# Mutating a minibinder against a Nocardiopsis CdiI immunity protein

The target was a CdiI immunity protein domain-containing protein from Nocardiopsis.

Target sequence: MEHPTMEELSDIEEAFGIYLHQDWTIDGNTLEEVFHENDGFEGFRIGVKKGARLLIDSELTELELEKLIAGSWGVGYEPEVEGFENWRSALREIVRLCEAYDQEA

Starting binder sequence: SSEEEIERLRREIEEAVEEFEKESERVSEREKTMLEHLLRRITSPKFRLLSDETKIRVLRYVLNYIRSAVRKNQ

Predicted structure:
Amino acid sequence: MEHPTMEELSDIEEAFGIYLHQDWTIDGNTLEEVFHENDGFEGFRIGVKKGARLLIDSELTELELEKLIAGSWGVGYEPEVEGFENWRSALREIVRLCEAYDQEA
Amino acid sequence: SSEEEIERLRREIEEAVEEFEKESERVSEREKTMLEHLLRRITSPKFRLLSDETKIRVLRYVLNYIRSAVRKNQ
Repeated sequence: MEHPTMEELSDIEEAFGIYLHQDWTIDGNTLEEVFHENDGFEGFRIGVKKGARLLIDSELTELELEKLIAGSWGVGYEPEVEGFENWRSALREIVRLCEAYDQEA
Repeated sequence: SSEEEIERLRREIEEAVEEFEKESERVSEREKTMLEHLLRRITSPKFRLLSDETKIRVLRYVLNYIRSAVRKNQ
């Protein structure tokens, strides 16, 4: 697995930056609440699902994922604080949520 | 100041939306729906409660999304 490109990750970066910023809890208590209540699943879900799968399947270490997502993207959501083992665990949950939203249509 | 930067970003977003609207038939329905959601979010009461630093980050991502969409369809 190679490193995903910036273009391949642009949608997930934008969604995470817009919804999972440093004050993300103003929008909800869980990933599901934040994206569902703010129309994130309707607007971003295809690109978020694609980007999450690329990151899950990539050769990036968890430290590199943290530097990318929390550092470069400015994301304030912290998987380990929220009950996930690491970023890949949270990203798998995001994929599940996007798939569940697709079934709702 | 942060207030000045926020106002500048809002003006730039308005200009980008005008450019987006000129490209209306070239822009996908997905991109149109996304723009509507983003504009609603950045004008909402919840958005006003965010810290200035957070507002600036979010507005920059929104502006980048709109400009990228316009550029792809020119």

All structures and binding effects here were computed, and only experiments could confirm them.

## The binder's loop and the helices around it

The first variant paired the binder mutations L50K and Y61E, which were predicted to hurt binding badly. The binder's loop residue L50 had rested against target H21, D23 and I26. Its Y61, on helix 4, had covered target E13, E14, G17 and I18 and hydrogen-bonded to E13 and the backbone of W73. The variant could not be placed reliably on the target. A glutamate facing acidic residues was a plausible cause, but the two mutations could not be judged separately.

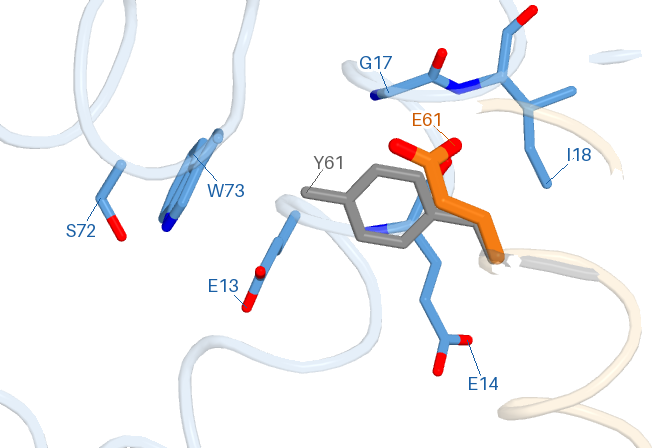
Y61E laid onto the earlier design's pose, with the old side chain gray, the new one orange and target E13, E14, G17, I18 and W73 blue. Only one of the repeated predictions is pictured each time, with dashes for its possible hydrogen bonds; the description keeps to bonds found in a majority of the models.

When L38E was introduced into the binder, predicted binding weakened sharply. The leucine, on helix 2, had lain against target I18, and with glutamate no dependable binding mode emerged. Burying a carboxylate against a hydrocarbon side chain strips away its water without supplying a polar partner, which probably explained the loss.

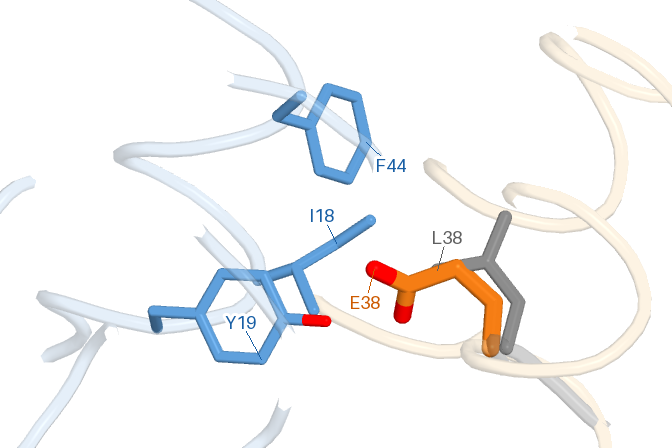
L38E overlaid on the earlier pose, beside target I18, Y19 and F44.

The modelled complex bearing R57K was about as tight as with the running best, still the starting design. The arginine, on helix 4, had leaned on target G74, whereas lysine only grazed target Q22 and G74. The particular shape of arginine's charged tip apparently mattered little.

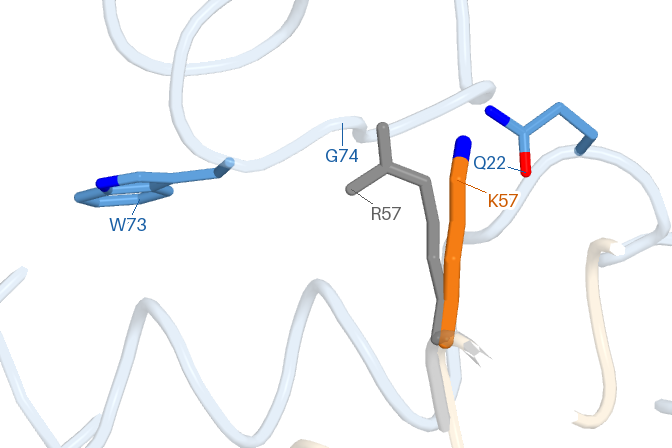
R57K near target Q22, W73 and G74.

The M34A variant kept its predicted affinity. The methionine, on helix 2, had reached target G43 and F44, while alanine just brushed G43. Elsewhere, binder K46 gained a salt bridge to target E37, and binder R41 lost its hydrogen bond to the backbone of target I18. Either the methionine contributed little or these shifts balanced out. Neutral mutations like this were not carried forward.

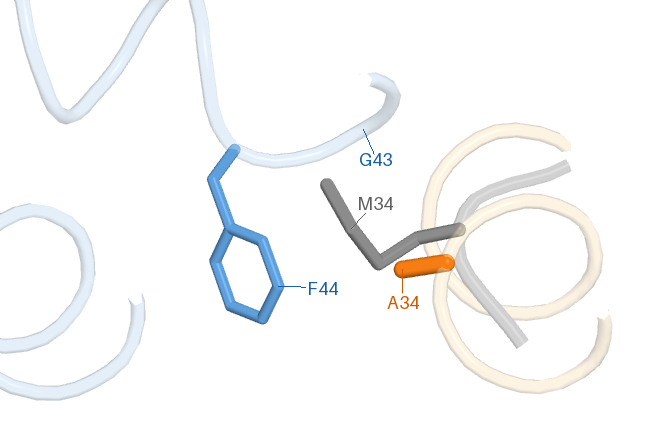
M34A near target G43 and F44.

L50Y was predicted to help binding and became part of the running best. Tyrosine preserved the loop leucine's contacts with target H21, D23 and I26, extended to D27, and hydrogen-bonded to H21 and D27. Binder M34 also picked up target E42, and binder H37 met target N38. The target patch under the loop mixed greasy and polar groups, so it probably suited a side chain offering both a broad ring and a hydroxyl.

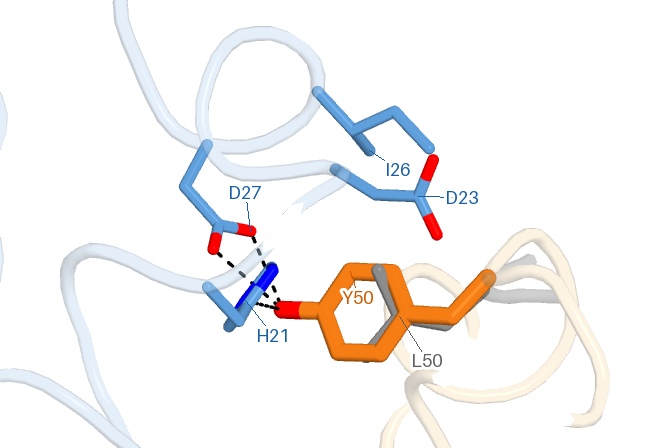
L50Y among target H21, D23, I26 and D27.

## Helices 2 and 4 along the target's E13 to D23 stretch

With T54N and Y61K introduced together, computed binding fell far below that of the running best. Binder T54, on helix 4, had nestled against target H21 and D23 and hydrogen-bonded to D23, while binder Y61 had spanned target E13, E14, G17 and I18. No trustworthy arrangement was found for the variant. Lysine might seem a natural partner for those glutamates, but it lacks tyrosine's flat surface. The asparagine could also have been responsible.

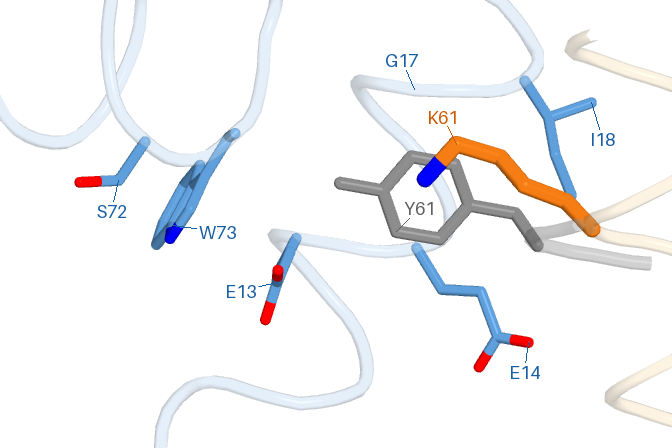
Y61K with target E13, E14, G17, I18 and W73.

The complex bearing N64D was predicted to be about as tight as the running best's. The asparagine, on helix 4, had only skimmed target E14, and aspartate made no lasting contact. The new negative charge was presumably far enough from the target to be tolerated.

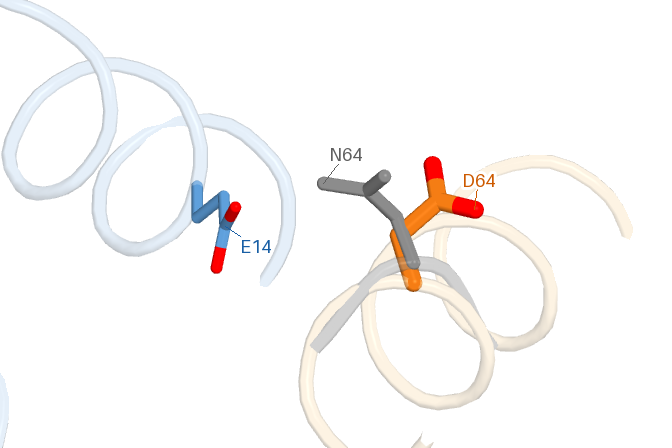
N64D near target E14.

The L38M variant retained its computed affinity. Methionine sat against target I18 just as leucine had. Nearby, binder M34 traded target E42 for G40, and binder H37 left target Y19 for D39 and G40. Set beside L38E, this suggested that position 38 needed a nonpolar side chain but allowed some freedom of shape.

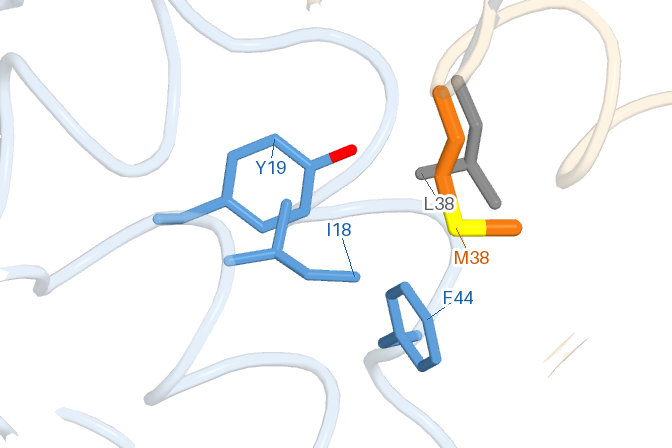
L38M beside target I18, Y19 and F44.

T54Q was predicted to hurt binding severely. Threonine had fitted against target H21 and D23, with a hydrogen bond to the latter, but the glutamine variant had no reliable placement. Glutamine can form hydrogen bonds too, so the likelier problem was its length in a spot where the two proteins approached closely.

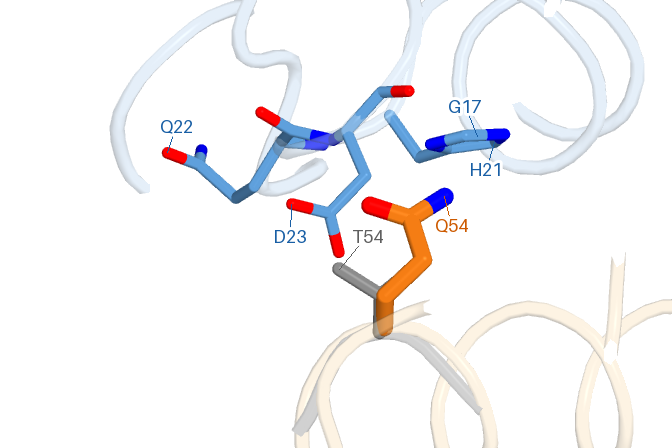
T54Q overlaid on the earlier pose, with target G17, H21, Q22 and D23.

## Around target I26, F44 and G74

When K46Y was introduced, predicted binding stayed about the same. Both side chains, on helix 3, lay against target I26. Binder H37 moved from target Y19 to D39, binder M34 lost target E42, and binder R30 came near the like-charged target R45. A ring here seemed to offer no net advantage over lysine's hydrocarbon stem.

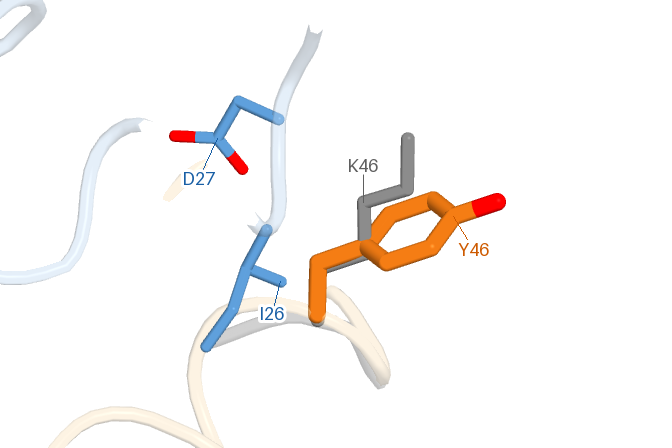
K46Y near target I26 and D27.

The complex bearing Y50S was expected to be far looser than with the running best. Tyrosine had covered target H21, D23, I26 and D27, and with serine the binder could not be positioned with any certainty. Serine retained a hydroxyl but probably lacked the reach and surface to serve this patch. Even the original leucine, with no hydroxyl, had supported a defined interface.

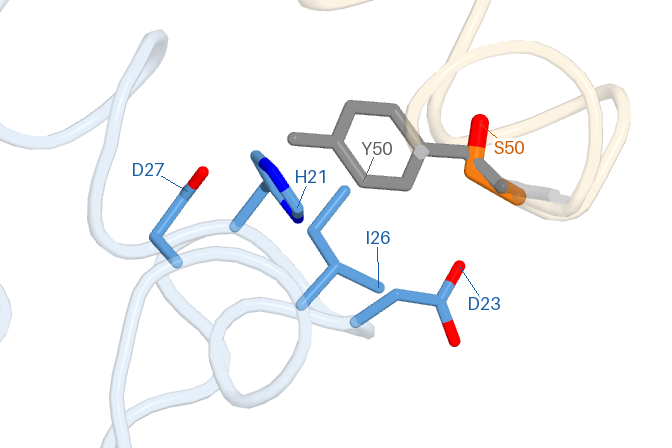
Y50S with target H21, D23, I26 and D27.

The variant combining M34Y and Y61F lost much of its predicted affinity. Binder Y34 kept methionine's contacts with target E42, G43 and F44 and added a hydrogen bond to target Y19. Binder F61 still covered target E14, G17 and I18 but could not hydrogen-bond to E13 or the W73 backbone. New polar links from binder K46 and R57 came alongside lost contacts, including that of binder Y65 with target F44. The missing hydroxyl at position 61 was an attractive explanation, although the added bulk at 34 could not be excluded.

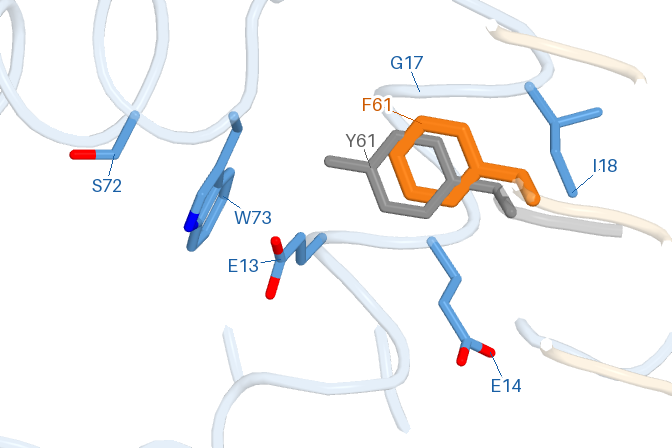
Y61F among target E13, E14, G17, I18 and W73.

Y50K and R57Y together were predicted to do great harm to binding. Binder Y50 had hydrogen-bonded to target H21 and D27, and binder R57 had touched target G74, but the variant gave no credible complex to inspect. Given Y50S, losing the loop's ring was a reasonable suspect, though neither mutation was tested alone.

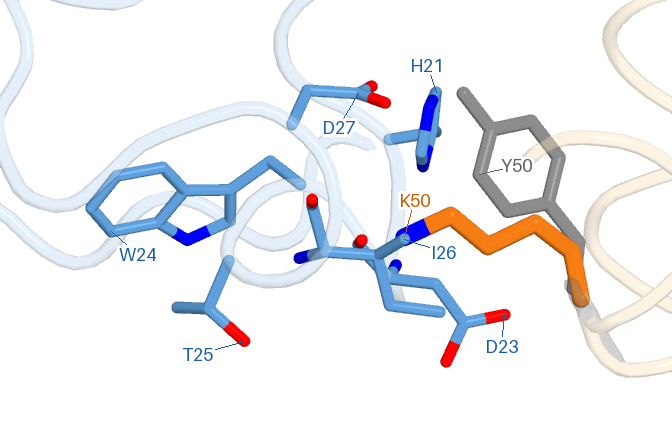
Y50K overlaid on the earlier pose, near target H21, D23, I26 and D27.

Once R57L was introduced, predicted binding improved, and the mutation joined L50Y in the running best. Leucine rested on target G74, as arginine had. Binder H37 exchanged target Y19 for D39, and binder M34 lost target E42. These contacts did not clearly explain the gain. Glycine leaves the backbone exposed, and a compact nonpolar side chain may have covered it at less cost than a flexible, charged one.

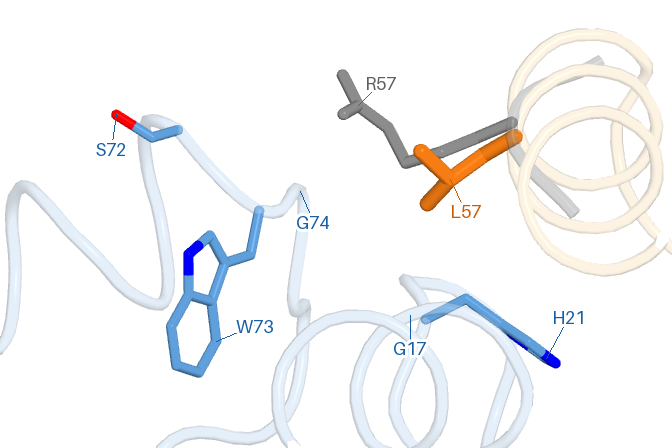
R57L near target G17, H21, S72, W73 and G74.

## Helix 2 and the target's loops

The modelled complex bearing T33K was much the same in tightness as the new running best. Threonine, on helix 2, had scarcely reached target E42, whereas lysine lay along it and formed a salt bridge. Binder L38 also gained contact with target F44. Salt bridges often barely repay the cost of displacing water and fixing side chains in place, which may have been the case here.

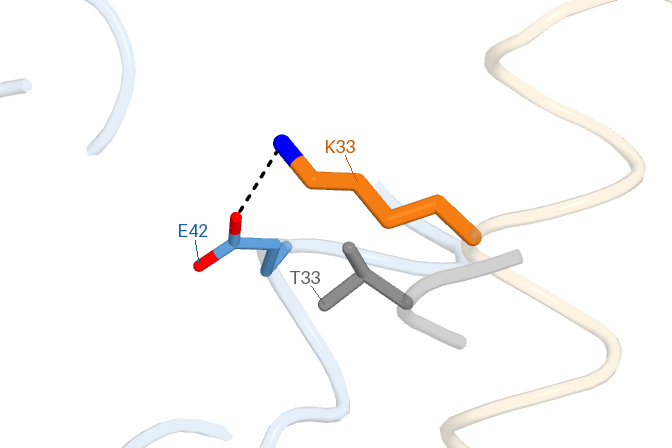
T33K beside target E42.

The M34S variant held on to its predicted affinity. Serine gave up methionine's contacts with target G43 and F44 and hydrogen-bonded to the backbone of target G40. Meanwhile, binder R30, H37 and L38 met target G43, G40 and F44, respectively. Together with M34A, this suggested that the interface could adjust to a small residue at position 34.

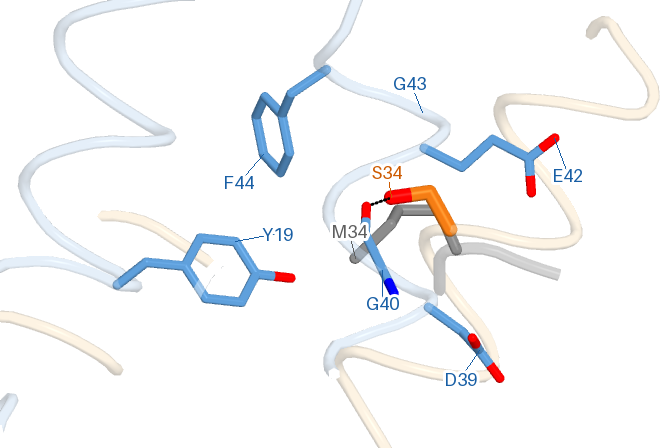
M34S with target Y19, D39, G40, E42, G43 and F44.

L38I combined with S51D was predicted to hurt binding greatly. Binder L38 had contacted target I18, and the binder's loop residue S51 had hydrogen-bonded to target D23 through both backbone and side chain. The variant's position on the target was left uncertain. Aspartate facing aspartate would probably repel, but isoleucine, which branches close to the backbone, might also have fitted poorly.

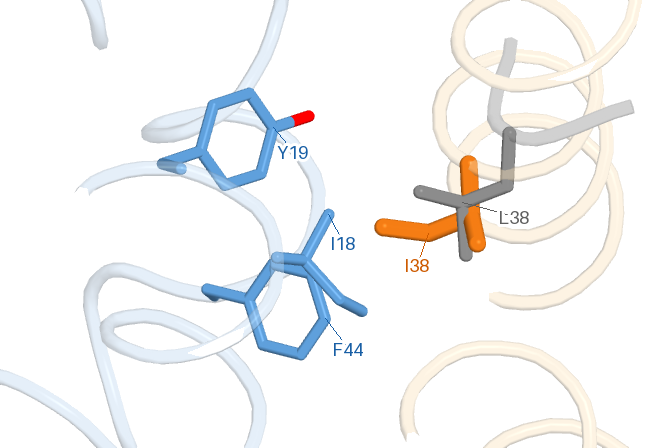
L38I overlaid on the earlier pose, beside target I18, Y19 and F44.

## Along helix 4

When Y65W and R71A were introduced together, computed binding improved, and both were carried forward. Tryptophan lay against target F44 as tyrosine had, while neither arginine nor alanine at binder position 71 held a lasting contact. Binder Y50 lost its hydrogen bond to target H21. The larger ring may have covered the phenylalanine better, or alanine may have acted indirectly through helix 4, so the credit belonged to the pair.

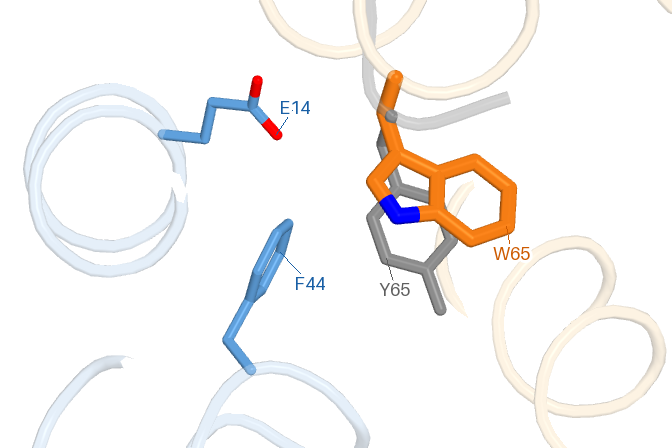
Y65W near target E14 and F44.

The T54S variant roughly matched the running best in predicted affinity and was not kept. Serine preserved threonine's contacts with target H21 and D23 and added hydrogen bonds to H21 and the backbone of Q22 and D23. Binder Y50 regained its bond to target H21 and binder L57 reached target G17 and H21, while binder L49 lost target I26. Alongside T54Q, this suggested that small size mattered more here than extra hydrogen bonds.

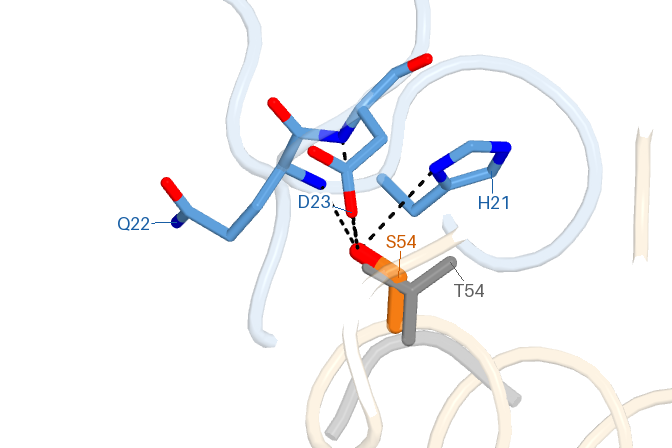
T54S among target H21, Q22 and D23.

## The whole interface

The best design overall carried L50Y, R57L, Y65W and R71A. It was predicted to bind far better than the starting design, and its interface was modelled with confidence.

Final binder sequence: SSEEEIERLRREIEEAVEEFEKESERVSEREKTMLEHLLRRITSPKFRLYSDETKILVLRYVLNWIRSAVAKNQ

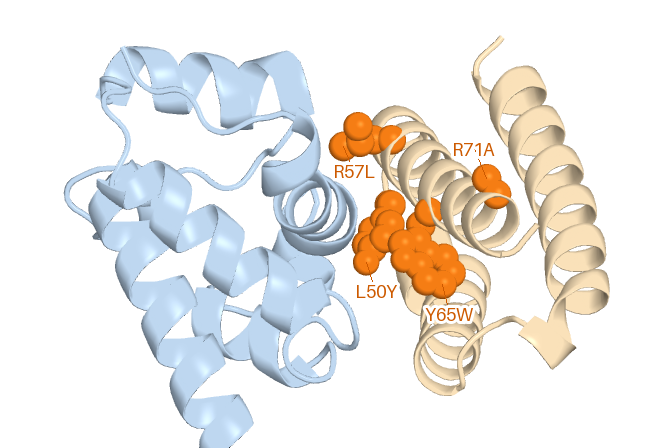
The final complex, with the target pale blue, the binder pale orange and the side chains that differ from the start as orange spheres.

The predictions favored a binder that met the target's H21 to D27 patch with tyrosine at position 50 and a small hydroxyl-bearing residue at 54, supported by binder S51 bonding to target D23. They favored leucine or methionine at 38 against target I18, leucine at 57 over target G74, and tryptophan at 65 against target F44 when paired with alanine at 71. Binder Y61 linked target E13 and W73, and every variant replacing it fared far worse, though each carried a second mutation. Binder R41, salt-bridged to target D27, and binder V58 and V62, against target I18, also belonged to the interface but were never varied.

Binder positions 33, 46 and 64 tolerated the mutations tried, and 34 accepted small residues. The predictions argued against an acidic residue at 38, a long side chain at 54 and a small one at 50. Less directly, they also discouraged putting a charge at 50, 51 or 61, even a positive one facing this acidic surface.